Interviewer: The target is the UPF0147 family protein from Candidatus Bathyarchaeota archaeon.
Target sequence: METIVNDRLTPRNIRRVVSEGIELLKSEKLSLAARAVQVIESLDEIMQDPNMPLYARTKLWQIISYLEGIRD
Starting binder, a minibinder of 80 residues: SNAGLPPKQRAVEDFRQEVERRQRFNRRRSRRRLAGSIADVKRMIAEAQAKGDSADNRRQIAYLQENLRKRQGILAVLSQ

This is the structural model for those sequences.
């Protein structure tokens, strides 16, 4: 996740959503699986943008795949 | 069912079950959407191939092919 946050070629709105997801994953308010579900749902919203560059969309799919592997 | 649990344990178990339901829904949706995006990239490759053989077009095709390979790999992971 941090790779996409530091990638200046990635659009700013995508970088913001990923950065907010990283902060949520650090939170202790919920279980890790619950946090991962919320992050996936946030990423899924921005995945609906038809103007997203192909490389950024591919990186988001990689992140979603990692998050879907998280179990409590 | 968790109906026989104390109220606090029932709330925790209900929450856990909801998280699991959302995980299953999200995974199925991700597989469907990723499969559709793979089909879209294949269509883009075919369209680029039909435009002829230029250096710019070859670079476009190589870029699309690498993206296709990555997305197919991700779908294989999500399908396990």
Every structure and every ranking discussed here is computed by a model; none of it has been measured in an experiment. The first mutation is N67L, in the binder's second helix. What does N67 do before the change?

Designer: It packs against the target's L54 and hydrogen-bonds to the target's T58. The mutant ranks far worse than the parent sequence, and the model finds no pose for it that can be trusted, so the new contacts can't be read. Leucine is about the size of asparagine but can't hydrogen-bond through its side chain, so losing the link to T58 is a likely part of the problem. The parent sequence stays as it was.

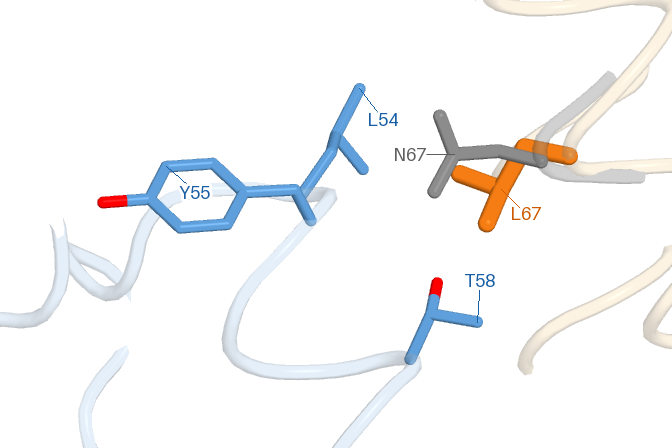
Close-up of N67L near the target's L54, Y55 and T58, with the old side chain in gray, the new one in orange and the target's residues in blue. In every panel, a dashed line is a polar contact in that particular model; the text goes by what most predictions agree on, which may be fewer bonds.

Interviewer: Next come two mutations together, S30H in the first helix and I74V in the second. What do the old residues touch?

Designer: S30 makes a hydrogen bond to the target's E68, and I74 packs on the target's W61 and Q62. This mutant ranks better, so both mutations are carried forward. H30 hydrogen-bonds to the target's D44 and E68 and also packs on D44, W61, I64 and E68, while V74 keeps the contacts I74 had. The larger, polar, aromatic histidine probably reaches more of the target than serine could. Still, the two changes are tested only as a pair, so neither can be given the credit alone.

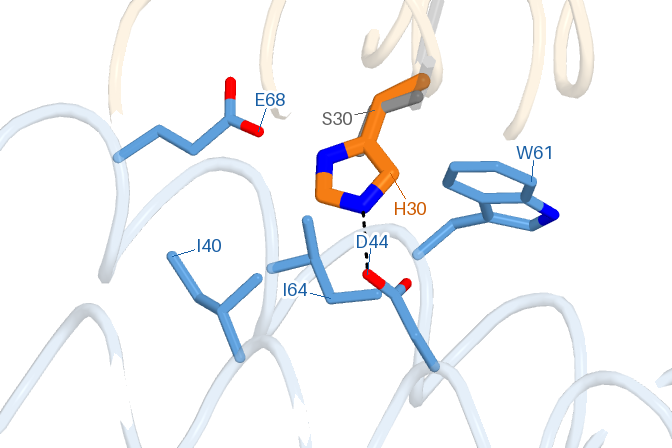
Close-up of S30H beside the target's I40, D44, W61, I64 and E68.

Interviewer: With H30 and V74 in place, the mutation is N67Q. Asparagine and glutamine carry the same amide group, so what is at stake?

Designer: Mostly length. N67 still packs on the target's L54 and hydrogen-bonds to T58. By the model, the glutamine mutant is far less likely to bind than the parent sequence, and again no reliable pose comes out. Since glutamine can still hydrogen-bond, polarity alone doesn't seem to be enough here; the extra length may not fit. The mutation is dropped.

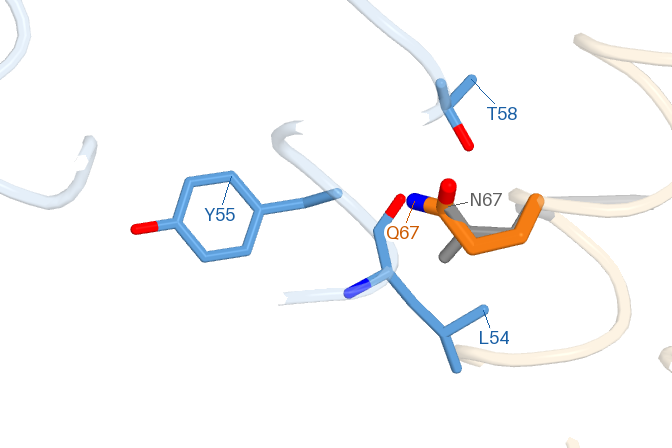
Close-up of N67Q near the target's L54, Y55 and T58.

Interviewer: Now a pair, N26R in the first helix and Y63L in the second. What is being replaced?

Designer: N26 hydrogen-bonds to the target's E41, and Y63 packs on the target's L54. The pair is predicted to be strongly deleterious, without a dependable pose, and the parent sequence is kept. Arginine's charge ought to suit E41, so charge doesn't explain the result. Its bulk might, as might the loss of the tyrosine ring, but this mutant can't separate the two.

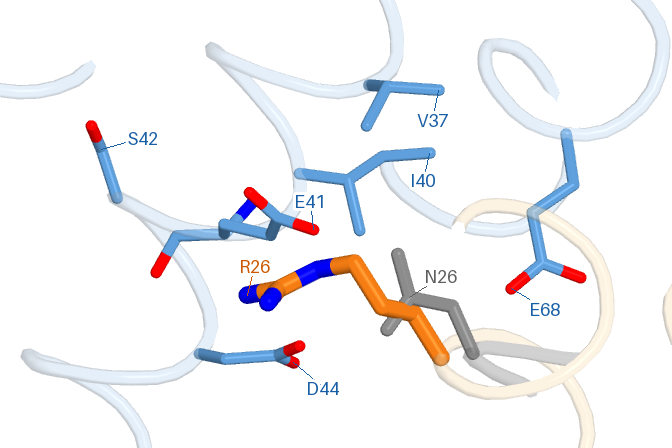
Close-up of N26R among the target's V37, I40, E41, S42, D44 and E68.

Interviewer: V77M is a swap of one hydrophobic residue for another in the second helix. Does V77 matter to the interface?

Designer: Very little: it only grazes the target's S65. The mutation is predicted to be neutral, ranking about level with the parent sequence, which is retained. M77 makes no lasting contact with the target. A side chain at the edge of the interface probably has little to gain or lose from this change.

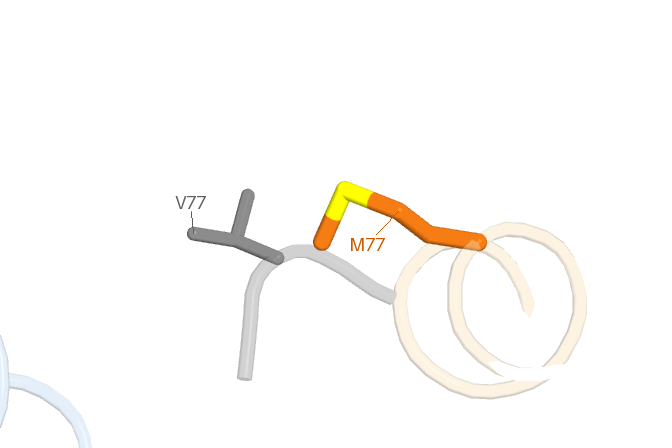
Close-up of V77M, with no target residue close enough to be drawn.

Interviewer: One position along is L78P. What does L78 contribute?

Designer: It packs on the target's S65 and E68, near the end of the second helix. The proline mutant ranks far worse and isn't adopted. P78 holds no lasting contact with the target, although the backbone of the binder's Q80 gains a hydrogen bond to the target's R71. The smaller proline gives up leucine's hydrophobic contact, and proline also fits poorly within helices, so either could contribute.

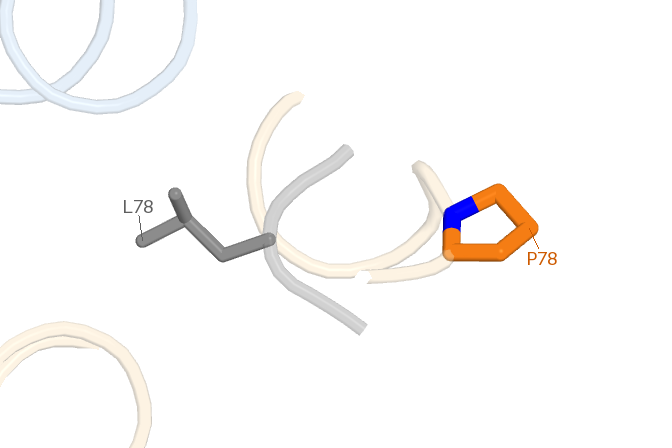
Close-up of L78P, with no target residue close enough to be drawn.

Interviewer: The next mutant combines R33H and M44L, both in the first helix. Where do those residues sit?

Designer: R33 packs on the target's W61, while M44 just brushes the target's L54. Together the mutations rank far worse, with no trustworthy pose, and the parent sequence carries on. Histidine is shorter than arginine and may cover W61 less well, but that is a guess, because M44L changes at the same time.

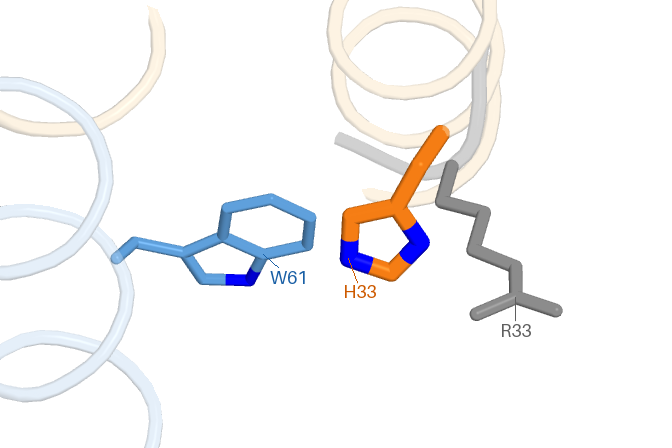
Close-up of R33H beside the target's W61.

Interviewer: Position 26 returns, this time on its own: N26Y. What could tyrosine change?

Designer: It puts a large aromatic ring where a small polar side chain hydrogen-bonds to the target's E41. The model rates this mutant far less likely to bind, offers no pose worth reading, and leaves the parent sequence in place. Here the single mutation is clearly responsible. Size is the likeliest objection, since tyrosine can still form hydrogen bonds.

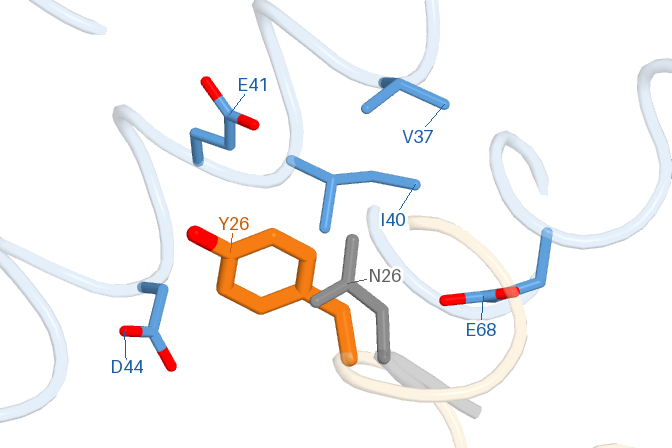
Close-up of N26Y near the target's V37, I40, E41, D44 and E68.

Interviewer: N26R is also tried alongside V19L. What does V19 do?

Designer: V19 packs on the target's A33 and A34, one face of the first helix against two small residues, while N26 keeps its hydrogen bond to E41. The double mutant is predicted to be highly deleterious, and its pose is too uncertain to show what replaces those contacts. A bulky arginine at 26 is a plausible cause, though this pair alone can't prove it. Neither mutation is kept.

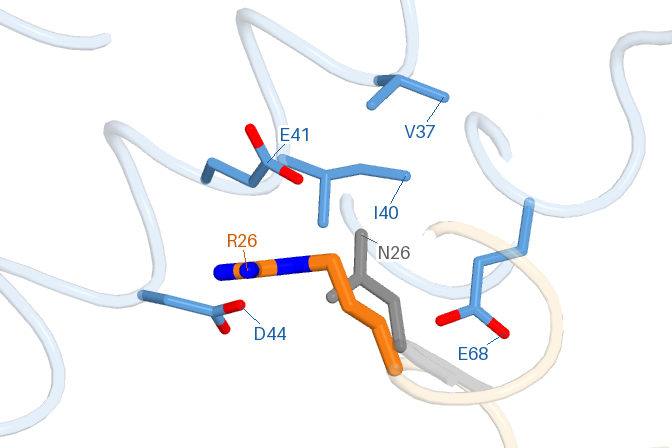
Close-up of N26R near the target's V37, I40, E41, D44 and E68.

Interviewer: Then R22Y in the first helix, with L64Y in the second. What does the parent sequence have there?

Designer: R22 packs on the target's V37 and forms a salt bridge with the target's E41; L64 barely reaches L54. Compared with the parent sequence, the mutant ranks far lower, again without a usable pose, and it is set aside. Tyrosine lacks the positive charge that pairs with E41, which may hurt, but the share due to L64Y is unknown.

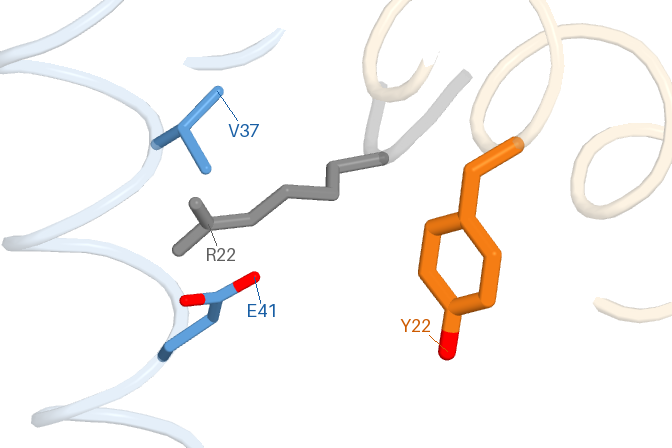
Close-up of R22Y beside the target's V37 and E41.

Interviewer: R29E reverses a charge in the first helix. What is R29 near?

Designer: The target's D44, which it only lightly touches in the current parent sequence, though the starting design has a salt bridge there. Reversing the charge is predicted to be severely deleterious, and the parent sequence remains. No reliable pose shows where E29 goes, but a negative side chain near the negative D44 would be expected to repel it.

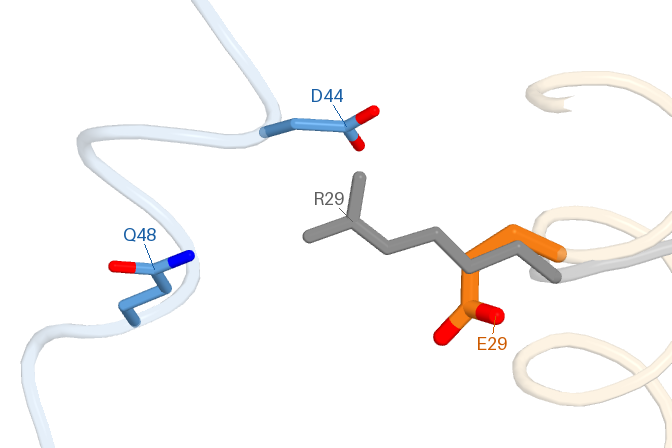
Close-up of R29E near the target's D44 and Q48.

Interviewer: R71L takes a charge away from the second helix. What does the binder's R71 do?

Designer: It hydrogen-bonds to the backbone of the target's L54 and to T58, but it also sits close to the target's R57, which has the same charge. The leucine mutant ranks better and becomes the parent sequence. L71 packs on the target's T58 and W61. Elsewhere, the binder's Q23 now packs on the target's R71, and V41 packs on L54. Relief from the like charge, plus hydrophobic contact with W61, probably outweighs the lost hydrogen bonds.

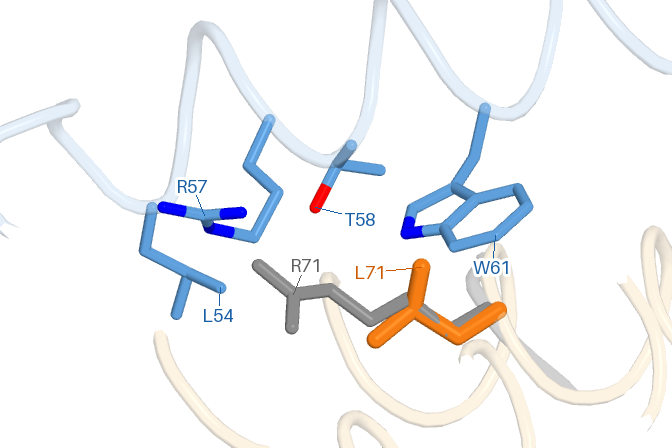
Close-up of R71L among the target's L54, R57, T58 and W61.

Interviewer: With L71 carried forward, the mutation is S37E in the first helix. What is S37 touching?

Designer: Hardly anything: it just skims the target's R57 and W61. The mutation is predicted to be beneficial, so E37 joins the parent sequence. It forms a salt bridge with R57, and it both hydrogen-bonds to and packs on W61. A longer, negative side chain likely suits this spot because R57 is positive.

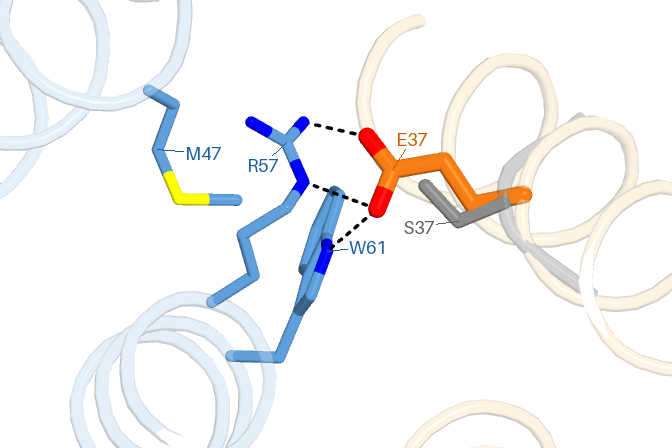
Close-up of S37E near the target's M47, R57 and W61.

Interviewer: N26K and R33I come next, both in the first helix. What do they replace?

Designer: The hydrogen bond from N26 to the target's E41, and R33's packing on W61. The pair ranks worse, so the parent sequence stands. K26 does form a salt bridge with E41, I33 still packs on W61, and V77 gains contact with S65. However, F15 loses A34, and V19 loses both A33 and A34. The longer lysine may disturb that neighboring packing, but the pair leaves the cause open.

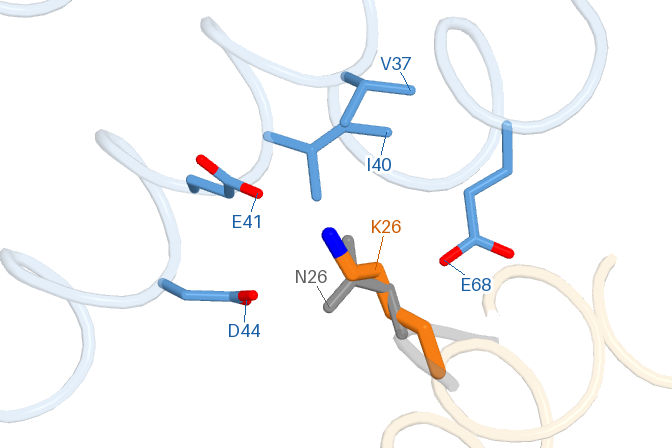
Close-up of N26K near the target's V37, I40, E41, D44 and E68.

Interviewer: V19L is now tested by itself. Does the added size help?

Designer: V19 packs on the target's A33 and A34, and the leucine version comes out about even with the parent sequence, which is left unchanged. L19 keeps both alanines and adds V37. The binder's R27 gains a salt bridge with E68, while Q23 loses its hydrogen bond to the backbone of I70. These gains and losses may offset each other. The result also adds to the suspicion that N26R is the harmful half of the earlier pair, though the parent sequence has changed since then.

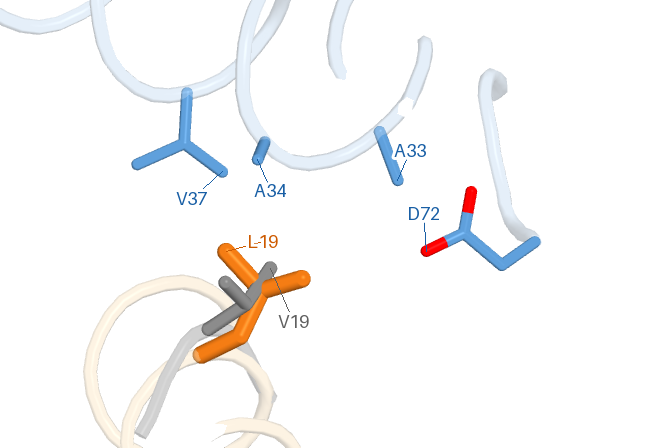
Close-up of V19L beside the target's A33, A34, V37 and D72.

Interviewer: The same position takes a ring in V19F, paired with L34K. What does L34 contact?

Designer: L34 packs on the target's W61, and V19 on A33 and A34. The double mutant ranks far worse, no pose is dependable, and both mutations are discarded. Phenylalanine may be too large beside the alanines, and lysine puts a charge where a hydrophobic side chain meets W61. Either or both could be at fault.

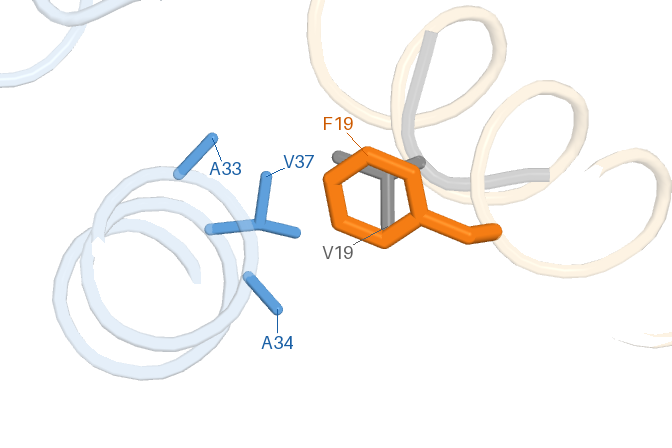
Close-up of V19F beside the target's A33, A34 and V37.

Interviewer: L34F and K70R keep the general character of each residue. Is that enough?

Designer: L34 packs on the target's W61 and K70 on T58, and the new residues keep those same contacts. Even so, the mutant is less likely to bind, by the model, and the parent sequence holds. R27 gains a hydrogen bond to the backbone of E68, R31 a salt bridge with E68, and E37 contact with R57. Against that, Q23 loses both its hydrogen bond to I70's backbone and its contact with the target's R71, and L71 loses W61. The bulkier phenylalanine may shift its neighbors, but the pair doesn't isolate it.

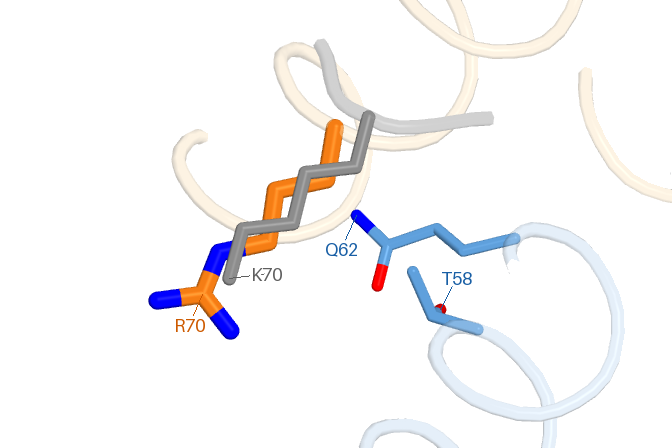
Close-up of K70R near the target's T58 and Q62.

Interviewer: And L34E, a single mutation in the first helix?

Designer: It swaps the leucine on the target's W61 for a negative charge. The mutant ranks worse, and the parent sequence is kept. E34 still packs on W61, and R27 gains a salt bridge with E68, so the listed contacts don't show a clear loss. A likely reason is that a charged side chain is costlier to bury against an aromatic ring than leucine is.

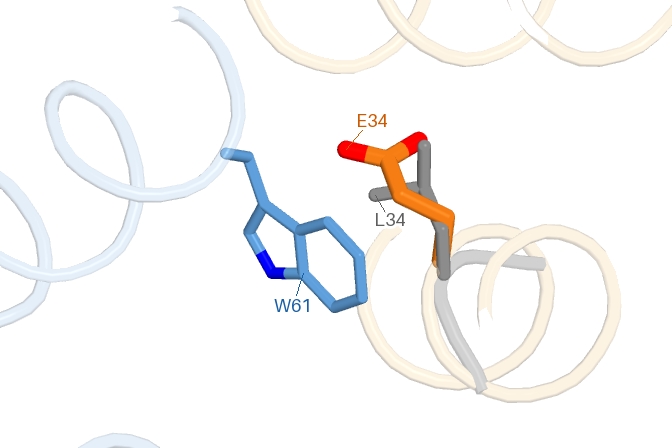
Close-up of L34E beside the target's W61.

Interviewer: Which sequence stands at the end?

Designer: The parent sequence carrying S30H, I74V, R71L and S37E is the best overall, and it ranks far better than the starting design.
Final binder: SNAGLPPKQRAVEDFRQEVERRQRFNRRRHRRRLAGEIADVKRMIAEAQAKGDSADNRRQIAYLQENLRKLQGVLAVLSQ

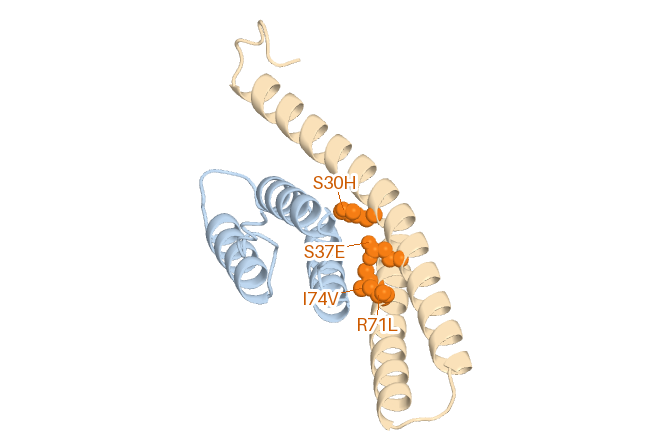
The whole final complex, with the target in pale blue, the binder in pale orange and the side chains that differ from the start as orange spheres.

Interviewer: So what does this target want from a binder?

Designer: The predictions favor two helices built around the target's W61. L34, L71 and V74 give it hydrophobic cover, with R33, H30 and E37 also in contact. Position 34 seems to want leucine: glutamate alone ranks worse, and the pairs containing phenylalanine or lysine also fall behind.

Around that center, charges should be matched. Positive R22 and R29 suit the target's E41 and D44, and negative E37 suits R57. Reversing the charge at 29 is strongly disfavored. Near R57, leucine at 71 is favored over arginine. At 30, histidine reaches both D44 and E68, though its benefit is tested only together with I74V.

Two positions call for a small polar side chain. N67 sits between L54 and T58, and neither leucine nor glutamine replaces it well. N26 bonds to E41; tyrosine fails there alone, and arginine and lysine appear only in pairs that rank lower.

At the ends of the interface, V19 should stay hydrophobic and modest in size against A33 and A34. Leucine is tolerated, while phenylalanine is doubtful because it is tried only with L34K. L78 should keep its contact with S65 and E68, and proline is best avoided there. V77 matters little, at least when changed to methionine.